Minibinder variants against a HIT domain-containing protein

The starting design is a 64-residue minibinder that lays a helix and a strand against a HIT domain-containing protein from Actinomycetes. All structures and binding changes here are computed predictions, unconfirmed by measurement.

Target: MTECLLCTVEEADAFFDRVRVWQDELWRLSVVRRGAVAGFAHLEPHRHIPFITDLDGPEAVLLGPMLARVTSAMRDATGAEKIYVYVFGDRVPHLHFNLVPHWPGDALVGGAGLLRADAPDVDRAAHERAAAGLRIALSSV

Starting design: DSDEKVRRFLEDLAKSSLAEGSVIIVTIYGPNSDDGDPDYMPVFTLVVEGGKAVITVERVPRPQ

Folding the sequences together gives this model.
Amino acid sequence: MTECLLCTVEEADAFFDRVRVWQDELWRLSVVRRGAVAGFAHLEPHRHIPFITDLDGPEAVLLGPMLARVTSAMRDATGAEKIYVYVFGDRVPHLHFNLVPHWPGDALVGGAGLLRADAPDVDRAAHERAAAGLRIALSSV
Amino acid sequence: DSDEKVRRFLEDLAKSSLAEGSVIIVTIYGPNSDDGDPDYMPVFTLVVEGGKAVITVERVPRPQ
């Protein structure tokens, strides 16, 4: 049997270099501390749900309001004008949303910045500041 | 089918997002094509902005 990387969350956090900034009983939000976009985060259920089409139960019922709250907090914490949300059909069979802030004039708009291997990383401190801002924005409720 | 499930998911999300005044763009890359061609995948996009929501779907070649 193949072990799910995202089910062993401590290993996933080390592998992606991410920190948890919020969670509830069903979902967790983790900022990835490397890459070209400060504030880039994974939003995923604790439960092993392989693909978007397998989404059911209380996770499905609560997703809409929760995603709206999380993306609103991300806009507030980063100053982004909008949040791109990507679900890829990749080989890690544990559903996760890739949340990417977008600012006006950002050359790395849409999927291009997220998907481009040649985009230069921003420094680690920028990722850490975004993570801290998100923790604050989501702790008040 | 899988395509219908994704579209319904995005329709429900659009209603919630509009109610909360969200500004988001959601793109879902389908894991498989239910239309039978494994070389193509559906890409669903929901845009919520300006008090409206639009869903589009496009079939694109799978990246290698």

The binder's first strand, from Val23 to Tyr29, forms backbone hydrogen bonds with target Ile83, Val85 and Val87. Its helix rests Lys5, Phe9 and Leu13 on a largely hydrophobic surface that includes target Ile52, Thr53 and Leu67. Each variant is made from, and compared with, the best design so far, called the template. Mutations are always in the binder.

Ser17→Phe replaces a helix residue with no lasting target contact. This variant is predicted to bind far better and becomes the template. The ring lies against target Leu67 and Ala68, and covering this nonpolar patch probably outweighs the backbone hydrogen bond lost at binder Val23.

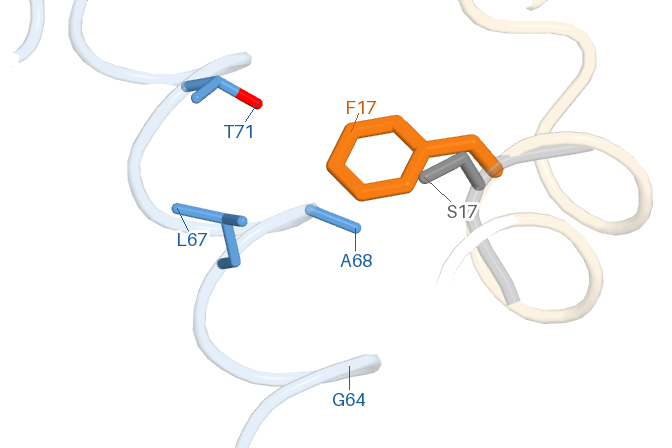
Ser17→Phe near target Leu67 and Ala68, with the old side chain gray, the new one orange and target residues blue. Only one of the repeated predictions is pictured each time, with dashes for its possible hydrogen bonds; the text goes by what most predictions agree on, which may be fewer bonds.

Lys5→Arg/Leu13→Phe/Val23→Met alters residues that touch target Thr53, Leu67 and, lightly, Arg75 and Lys82. Predicted affinity falls sharply, and the template stays. The binder cannot be placed reliably, so contacts do not reveal which mutation is responsible.

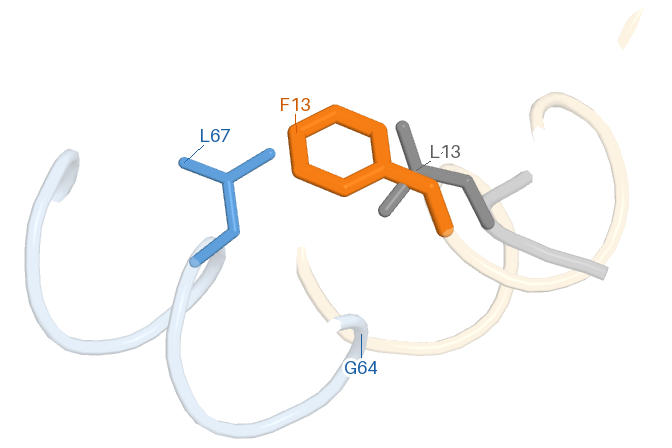
Leu13→Phe laid onto the template's pose, near target Gly64 and Leu67.

Thr27→Ile/Ile28→Phe/Leu46→Phe changes a threonine lying on target Tyr86, an isoleucine against target Ile52 and Val87, and a leucine outside the interface. The set is predicted to reduce affinity greatly and is dropped. The binder shifts, and Phe28 takes over position 27's backbone bond to target Val87. The larger side chain may push the strands out of register, though it is not tested alone.

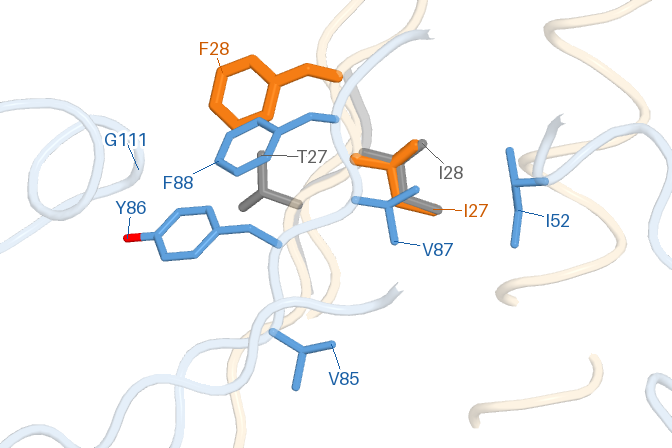
Thr27→Ile/Ile28→Phe near target Ile52, Tyr86, Val87 and Phe88.

Val26→Tyr enlarges a strand residue that sits against target Val85. Once it is made, the modelled interaction is severely undermined, and valine stays. No dependable pose emerges, plausibly because the ring has no room.

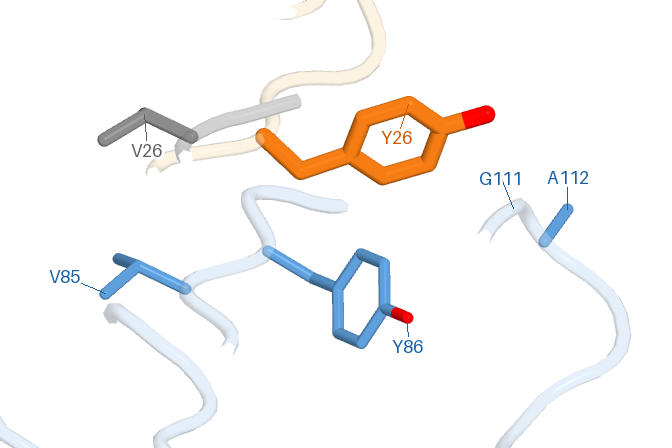
Val26→Tyr near target Val85 and Tyr86.

Ile24→Val trims a side chain touching target Thr71 and Val85. This binder is expected to stick better than the template and replaces it. Val24 keeps only the Thr71 contact, while binder Leu13, Ser16 and Val23 gain target Leu63, Pro65 and Arg75, respectively. The smaller residue may let the helix settle closer.

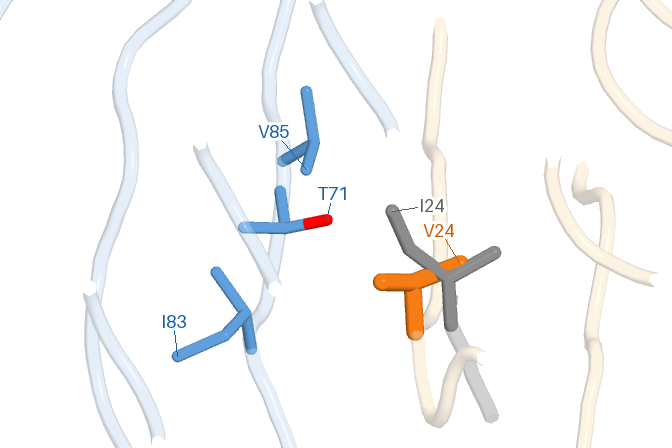
Ile24→Val near target Thr71, Ile83 and Val85.

Ser16→Tyr/Val26→Trp/Tyr29→Met changes the residues meeting target Gly64 and Pro65, Val85, and Tyr86 and Phe88, in that order. It is predicted to leave the binder far less able to bind and is set aside. There is no trustworthy pose, but the earlier tyrosine result makes bulk at position 26 a suspect.

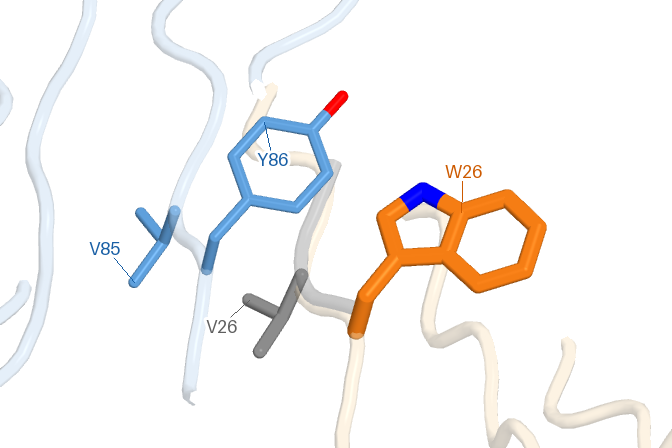
Val26→Trp laid onto the template's pose, near target Val85 and Tyr86.

Glu20→Lys/Ile25→Val/Gln64→Arg alters residues on target Ala68 and Tyr84, plus the binder's unengaged last residue. Computed affinity is about level, so the template is unchanged. Lys20 adds target Ser72, and Val25 keeps the isoleucine's contacts, suggesting that the extra methyl group is dispensable.

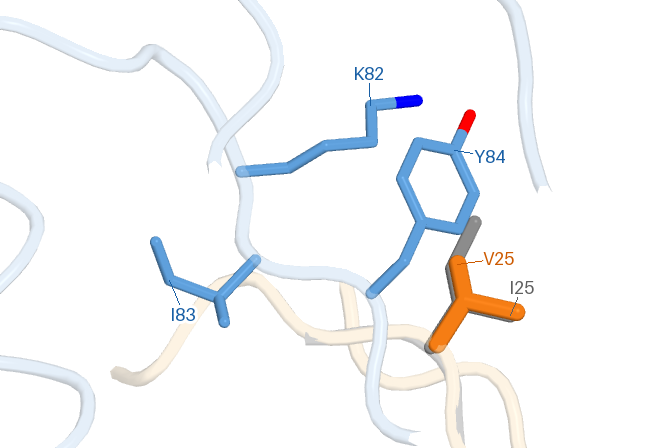
Ile25→Val near target Lys82, Ile83 and Tyr84.

Phe9→Val/Phe17→Ile/Tyr29→Thr removes three rings: the first on target Ile52, Leu55, Leu63 and Phe97, the second on Leu67 and Ala68, and the third on Tyr86 and Phe88. The set is predicted to reduce affinity and is dropped. Val9 keeps only target Ile52 and Ile17 only Ala68, while Thr29 hydrogen-bonds to target Val87 but leaves the aromatic pair. Lost packing is the likely cause, with each mutation's share unknown.

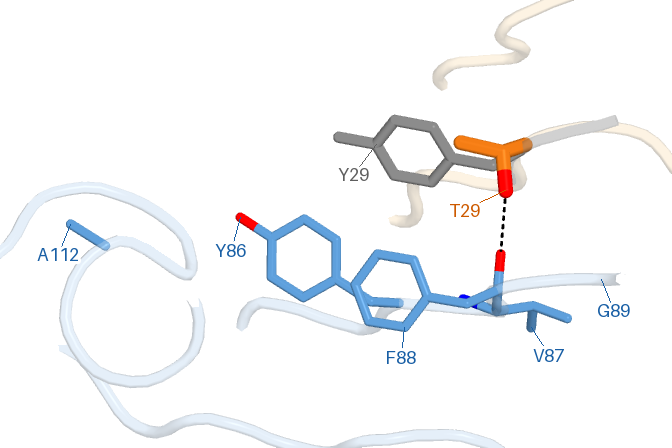
Tyr29→Thr near target Tyr86, Val87 and Phe88.

Leu13→Ile reshapes a helix residue touching target Leu63 and Leu67. The modelled interaction is roughly preserved, and leucine stays. Ile13 meets target Gly64 instead, and binder Glu49 loses a salt bridge to target Lys82, so neither the leucine's exact fit nor that bridge seems essential.

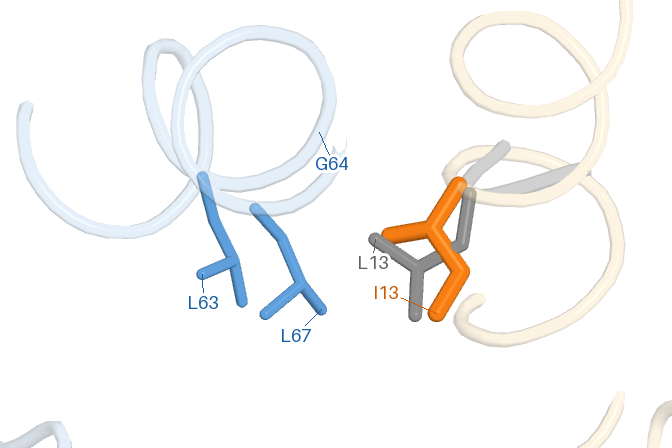
Leu13→Ile near target Leu63, Gly64 and Leu67.

Phe9→Lys puts a charged residue where the ring meets target Ile52, Leu55, Leu63 and Phe97. This binder is expected to stick about as well as the template, which is retained. Lys9 still touches target Ile52 and hydrogen-bonds to the backbone of target Leu55, perhaps offsetting the missing ring.

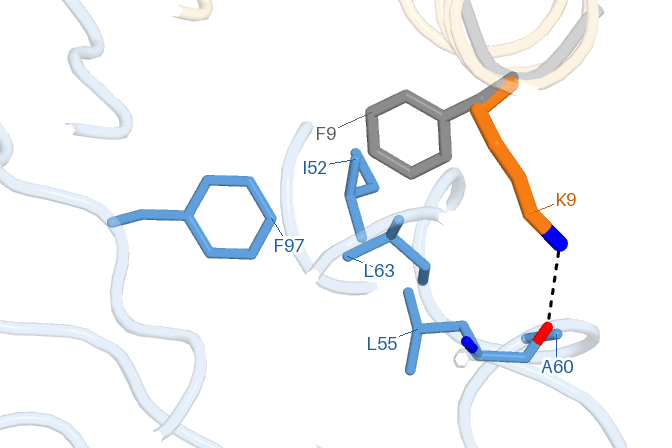
Phe9→Lys near target Ile52, Leu55, Leu63 and Phe97.

Ile25→Val/Gly30→Asn shortens the residue on target Tyr84 and replaces a loop glycine without a regular target partner. The variant is predicted to bind better and becomes the template. The contacts do not explain this: position 25 keeps the same partners, Asn30 gains none, and binder Tyr29 loses a backbone bond to target Gly89.

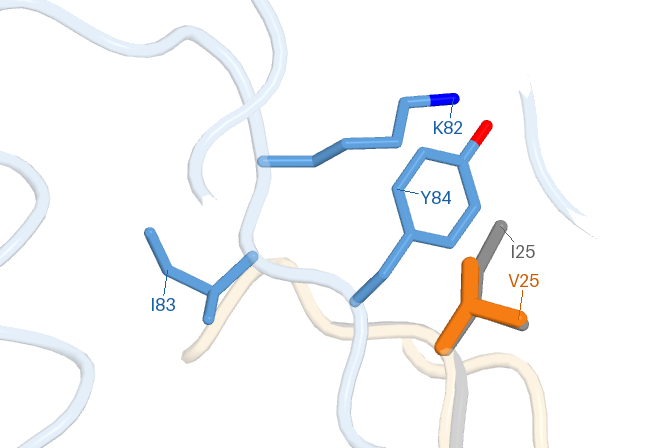
Ile25→Val beside target Lys82, Ile83 and Tyr84.

Val26→Glu places an acid at the contact with target Val85. Predicted affinity drops steeply, and the template stands. The binder finds no convincing placement, possibly because burying a longer, charged side chain here is costly.

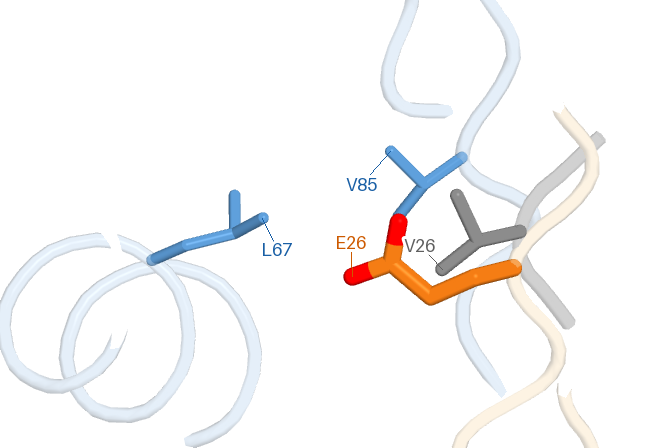
Val26→Glu near target Leu67 and Val85.

Val23→Gln/Val24→Trp/Val25→Phe enlarges the valines lying on target Arg75 and Lys82, Thr71, and Tyr84. The set is predicted to reduce affinity greatly and is discarded. Trp24 and Phe25 still touch the target, but Gln23 only grazes it, and the backbone bonds to target Ile83 disappear. The combined bulk may pry open this end of the strand pairing.

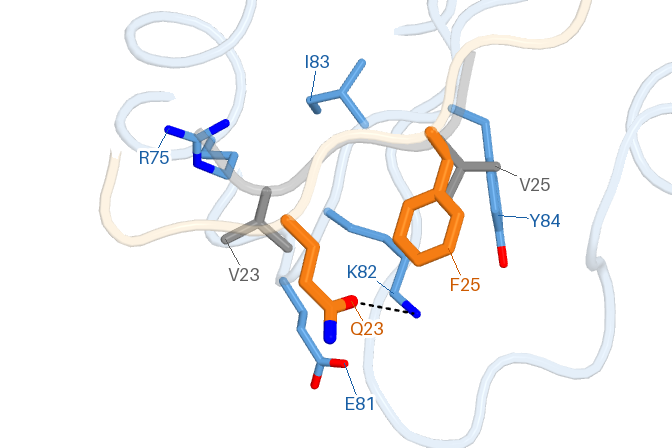
Val23→Gln/Val25→Phe near target Arg75, Lys82, Ile83 and Tyr84.

Phe17→Arg/Ile28→Tyr replaces the ring on target Leu67 and Ala68 and the side chain on target Ile52 and Val87. The modelled interaction is badly undermined, and neither mutation is kept. The binder shifts, with Arg17 just brushing target Ala68 and Tyr28 scarcely reaching target Gly89. Both sites lose hydrophobic packing, so either could be responsible.

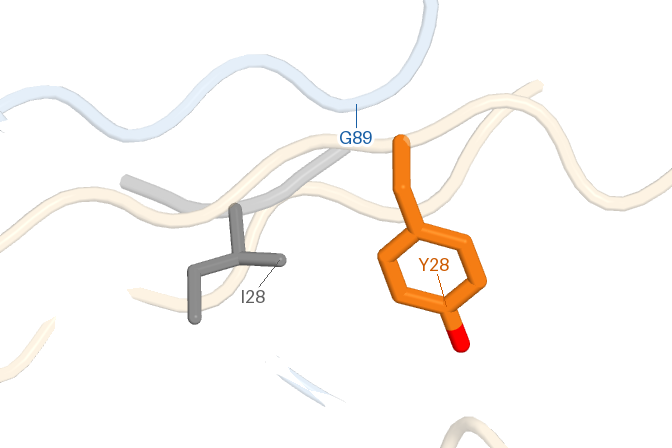
Ile28→Tyr near target Gly89, with the template laid onto the variant's pose.

Ser22→Val changes a loop residue that skims target Ala68 and Thr71. This binder is expected to stick less well than the template, so serine stays. Val22 rests on target Ala68, but binder Val23 loses its backbone bond to target Ile83 and binder Leu13 leaves target Leu63, apparently a poor trade.

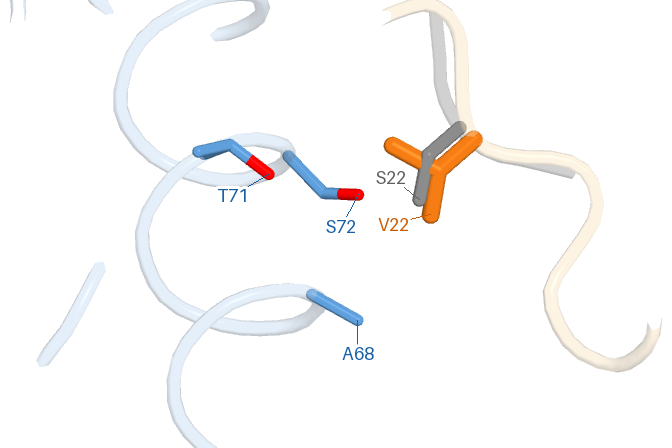
Ser22→Val near target Ala68, Thr71 and Ser72.

Ser16→Gln lengthens the helix residue over target Gly64 and Pro65. It is predicted to leave binding about the same and is not carried forward. Glutamine keeps both partners, suggesting some spare room, although binder Phe9 and Leu13 lose some packing.

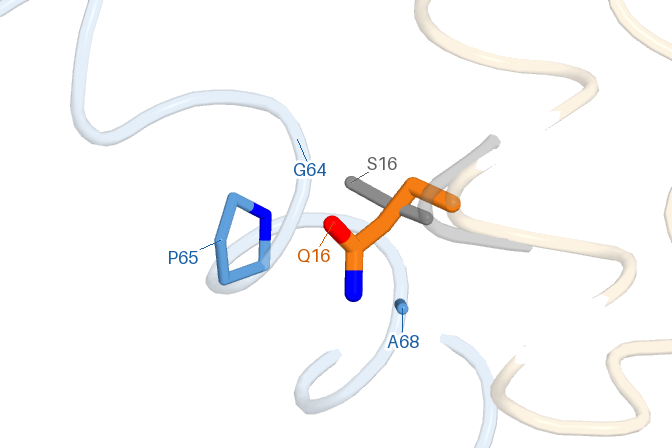
Ser16→Gln near target Gly64, Pro65 and Ala68.

Lys5→Glu/Val26→Tyr reverses the charge beside target Thr53 and enlarges the residue on target Val85. Computed affinity is far lower, and the template remains. No reliable pose results. Tyr26 did the same alone, so the effect of Glu5 cannot be read.

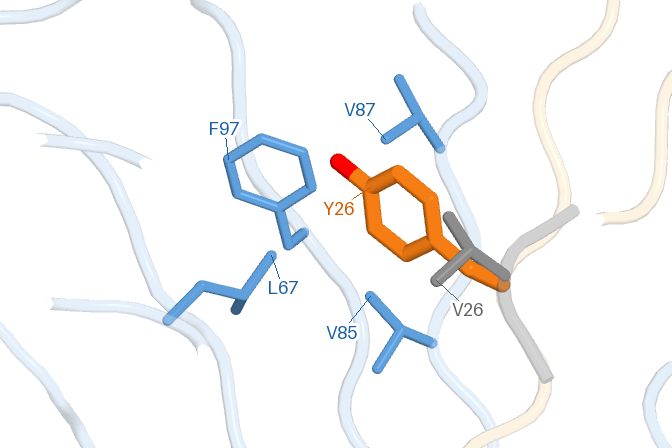
Val26→Tyr near target Leu67, Val85, Val87 and Phe97.

Phe9→Ile/Glu20→Lys/Thr27→Ile changes residues that now touch target Ile52 and Leu55, Ala68, and Tyr86. The set is predicted to enhance affinity and becomes the template. Ile9 keeps target Ile52, Lys20 adds target Ser72, and Ile27 spans target Tyr84 and Tyr86 with its backbone bonds intact. Binder Lys5 also gains a hydrogen bond to the backbone of target Thr53. Isoleucine plausibly suits both the strand and the tyrosine rings, but no mutation can be credited alone.

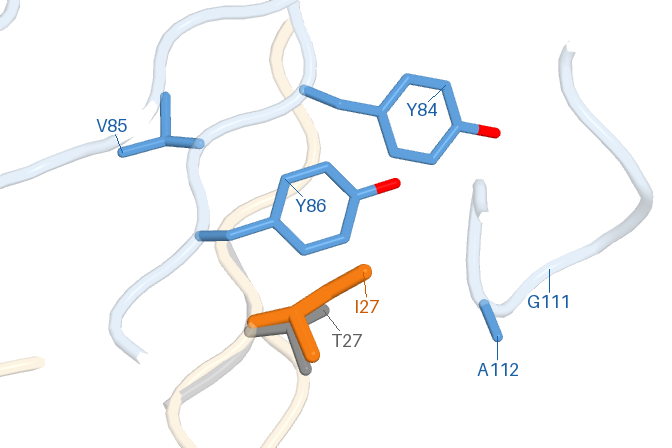
Thr27→Ile near target Tyr84, Val85 and Tyr86.

This last template is the best design overall and is predicted to bind far better than the start. It carries Phe9→Ile/Ser17→Phe/Glu20→Lys/Ile24→Val/Ile25→Val/Thr27→Ile/Gly30→Asn.

Final design: DSDEKVRRILEDLAKSFLAKGSVVVVIIYNPNSDDGDPDYMPVFTLVVEGGKAVITVERVPRPQ

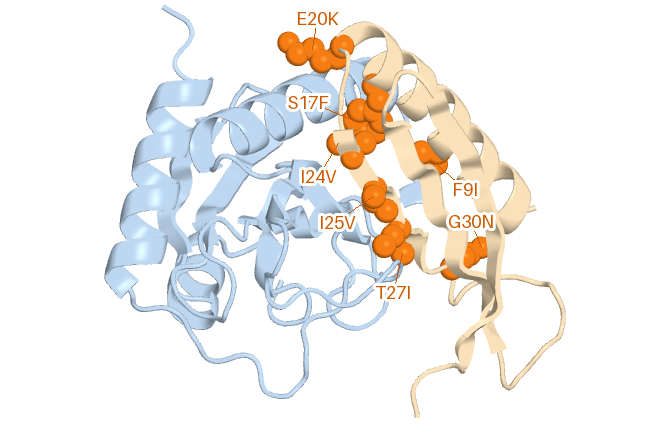
The final complex, with the target pale blue, the binder pale orange and side chains that differ from the start as orange spheres.

The predictions favor a binder that pairs its strand with target Ile83 through Val87 and covers target Leu67 and Ala68 with a large hydrophobic side chain, here Phe17. The strand does best with compact, β-branched residues: valine at binder positions 23 to 26 and isoleucine at 27 and 28, followed by Tyr29 against target Phe88. Elsewhere the helix is more forgiving, accepting phenylalanine, lysine or isoleucine at 9, leucine or isoleucine at 13, serine or glutamine at 16, and either charge at 20.

They argue most clearly against an aromatic or acidic residue at binder position 26, and also against valine at 22. Rings at 28, added bulk across 23 to 25, and removal of the rings at 17 and 29 also look unfavorable, though that evidence comes only from combined mutations.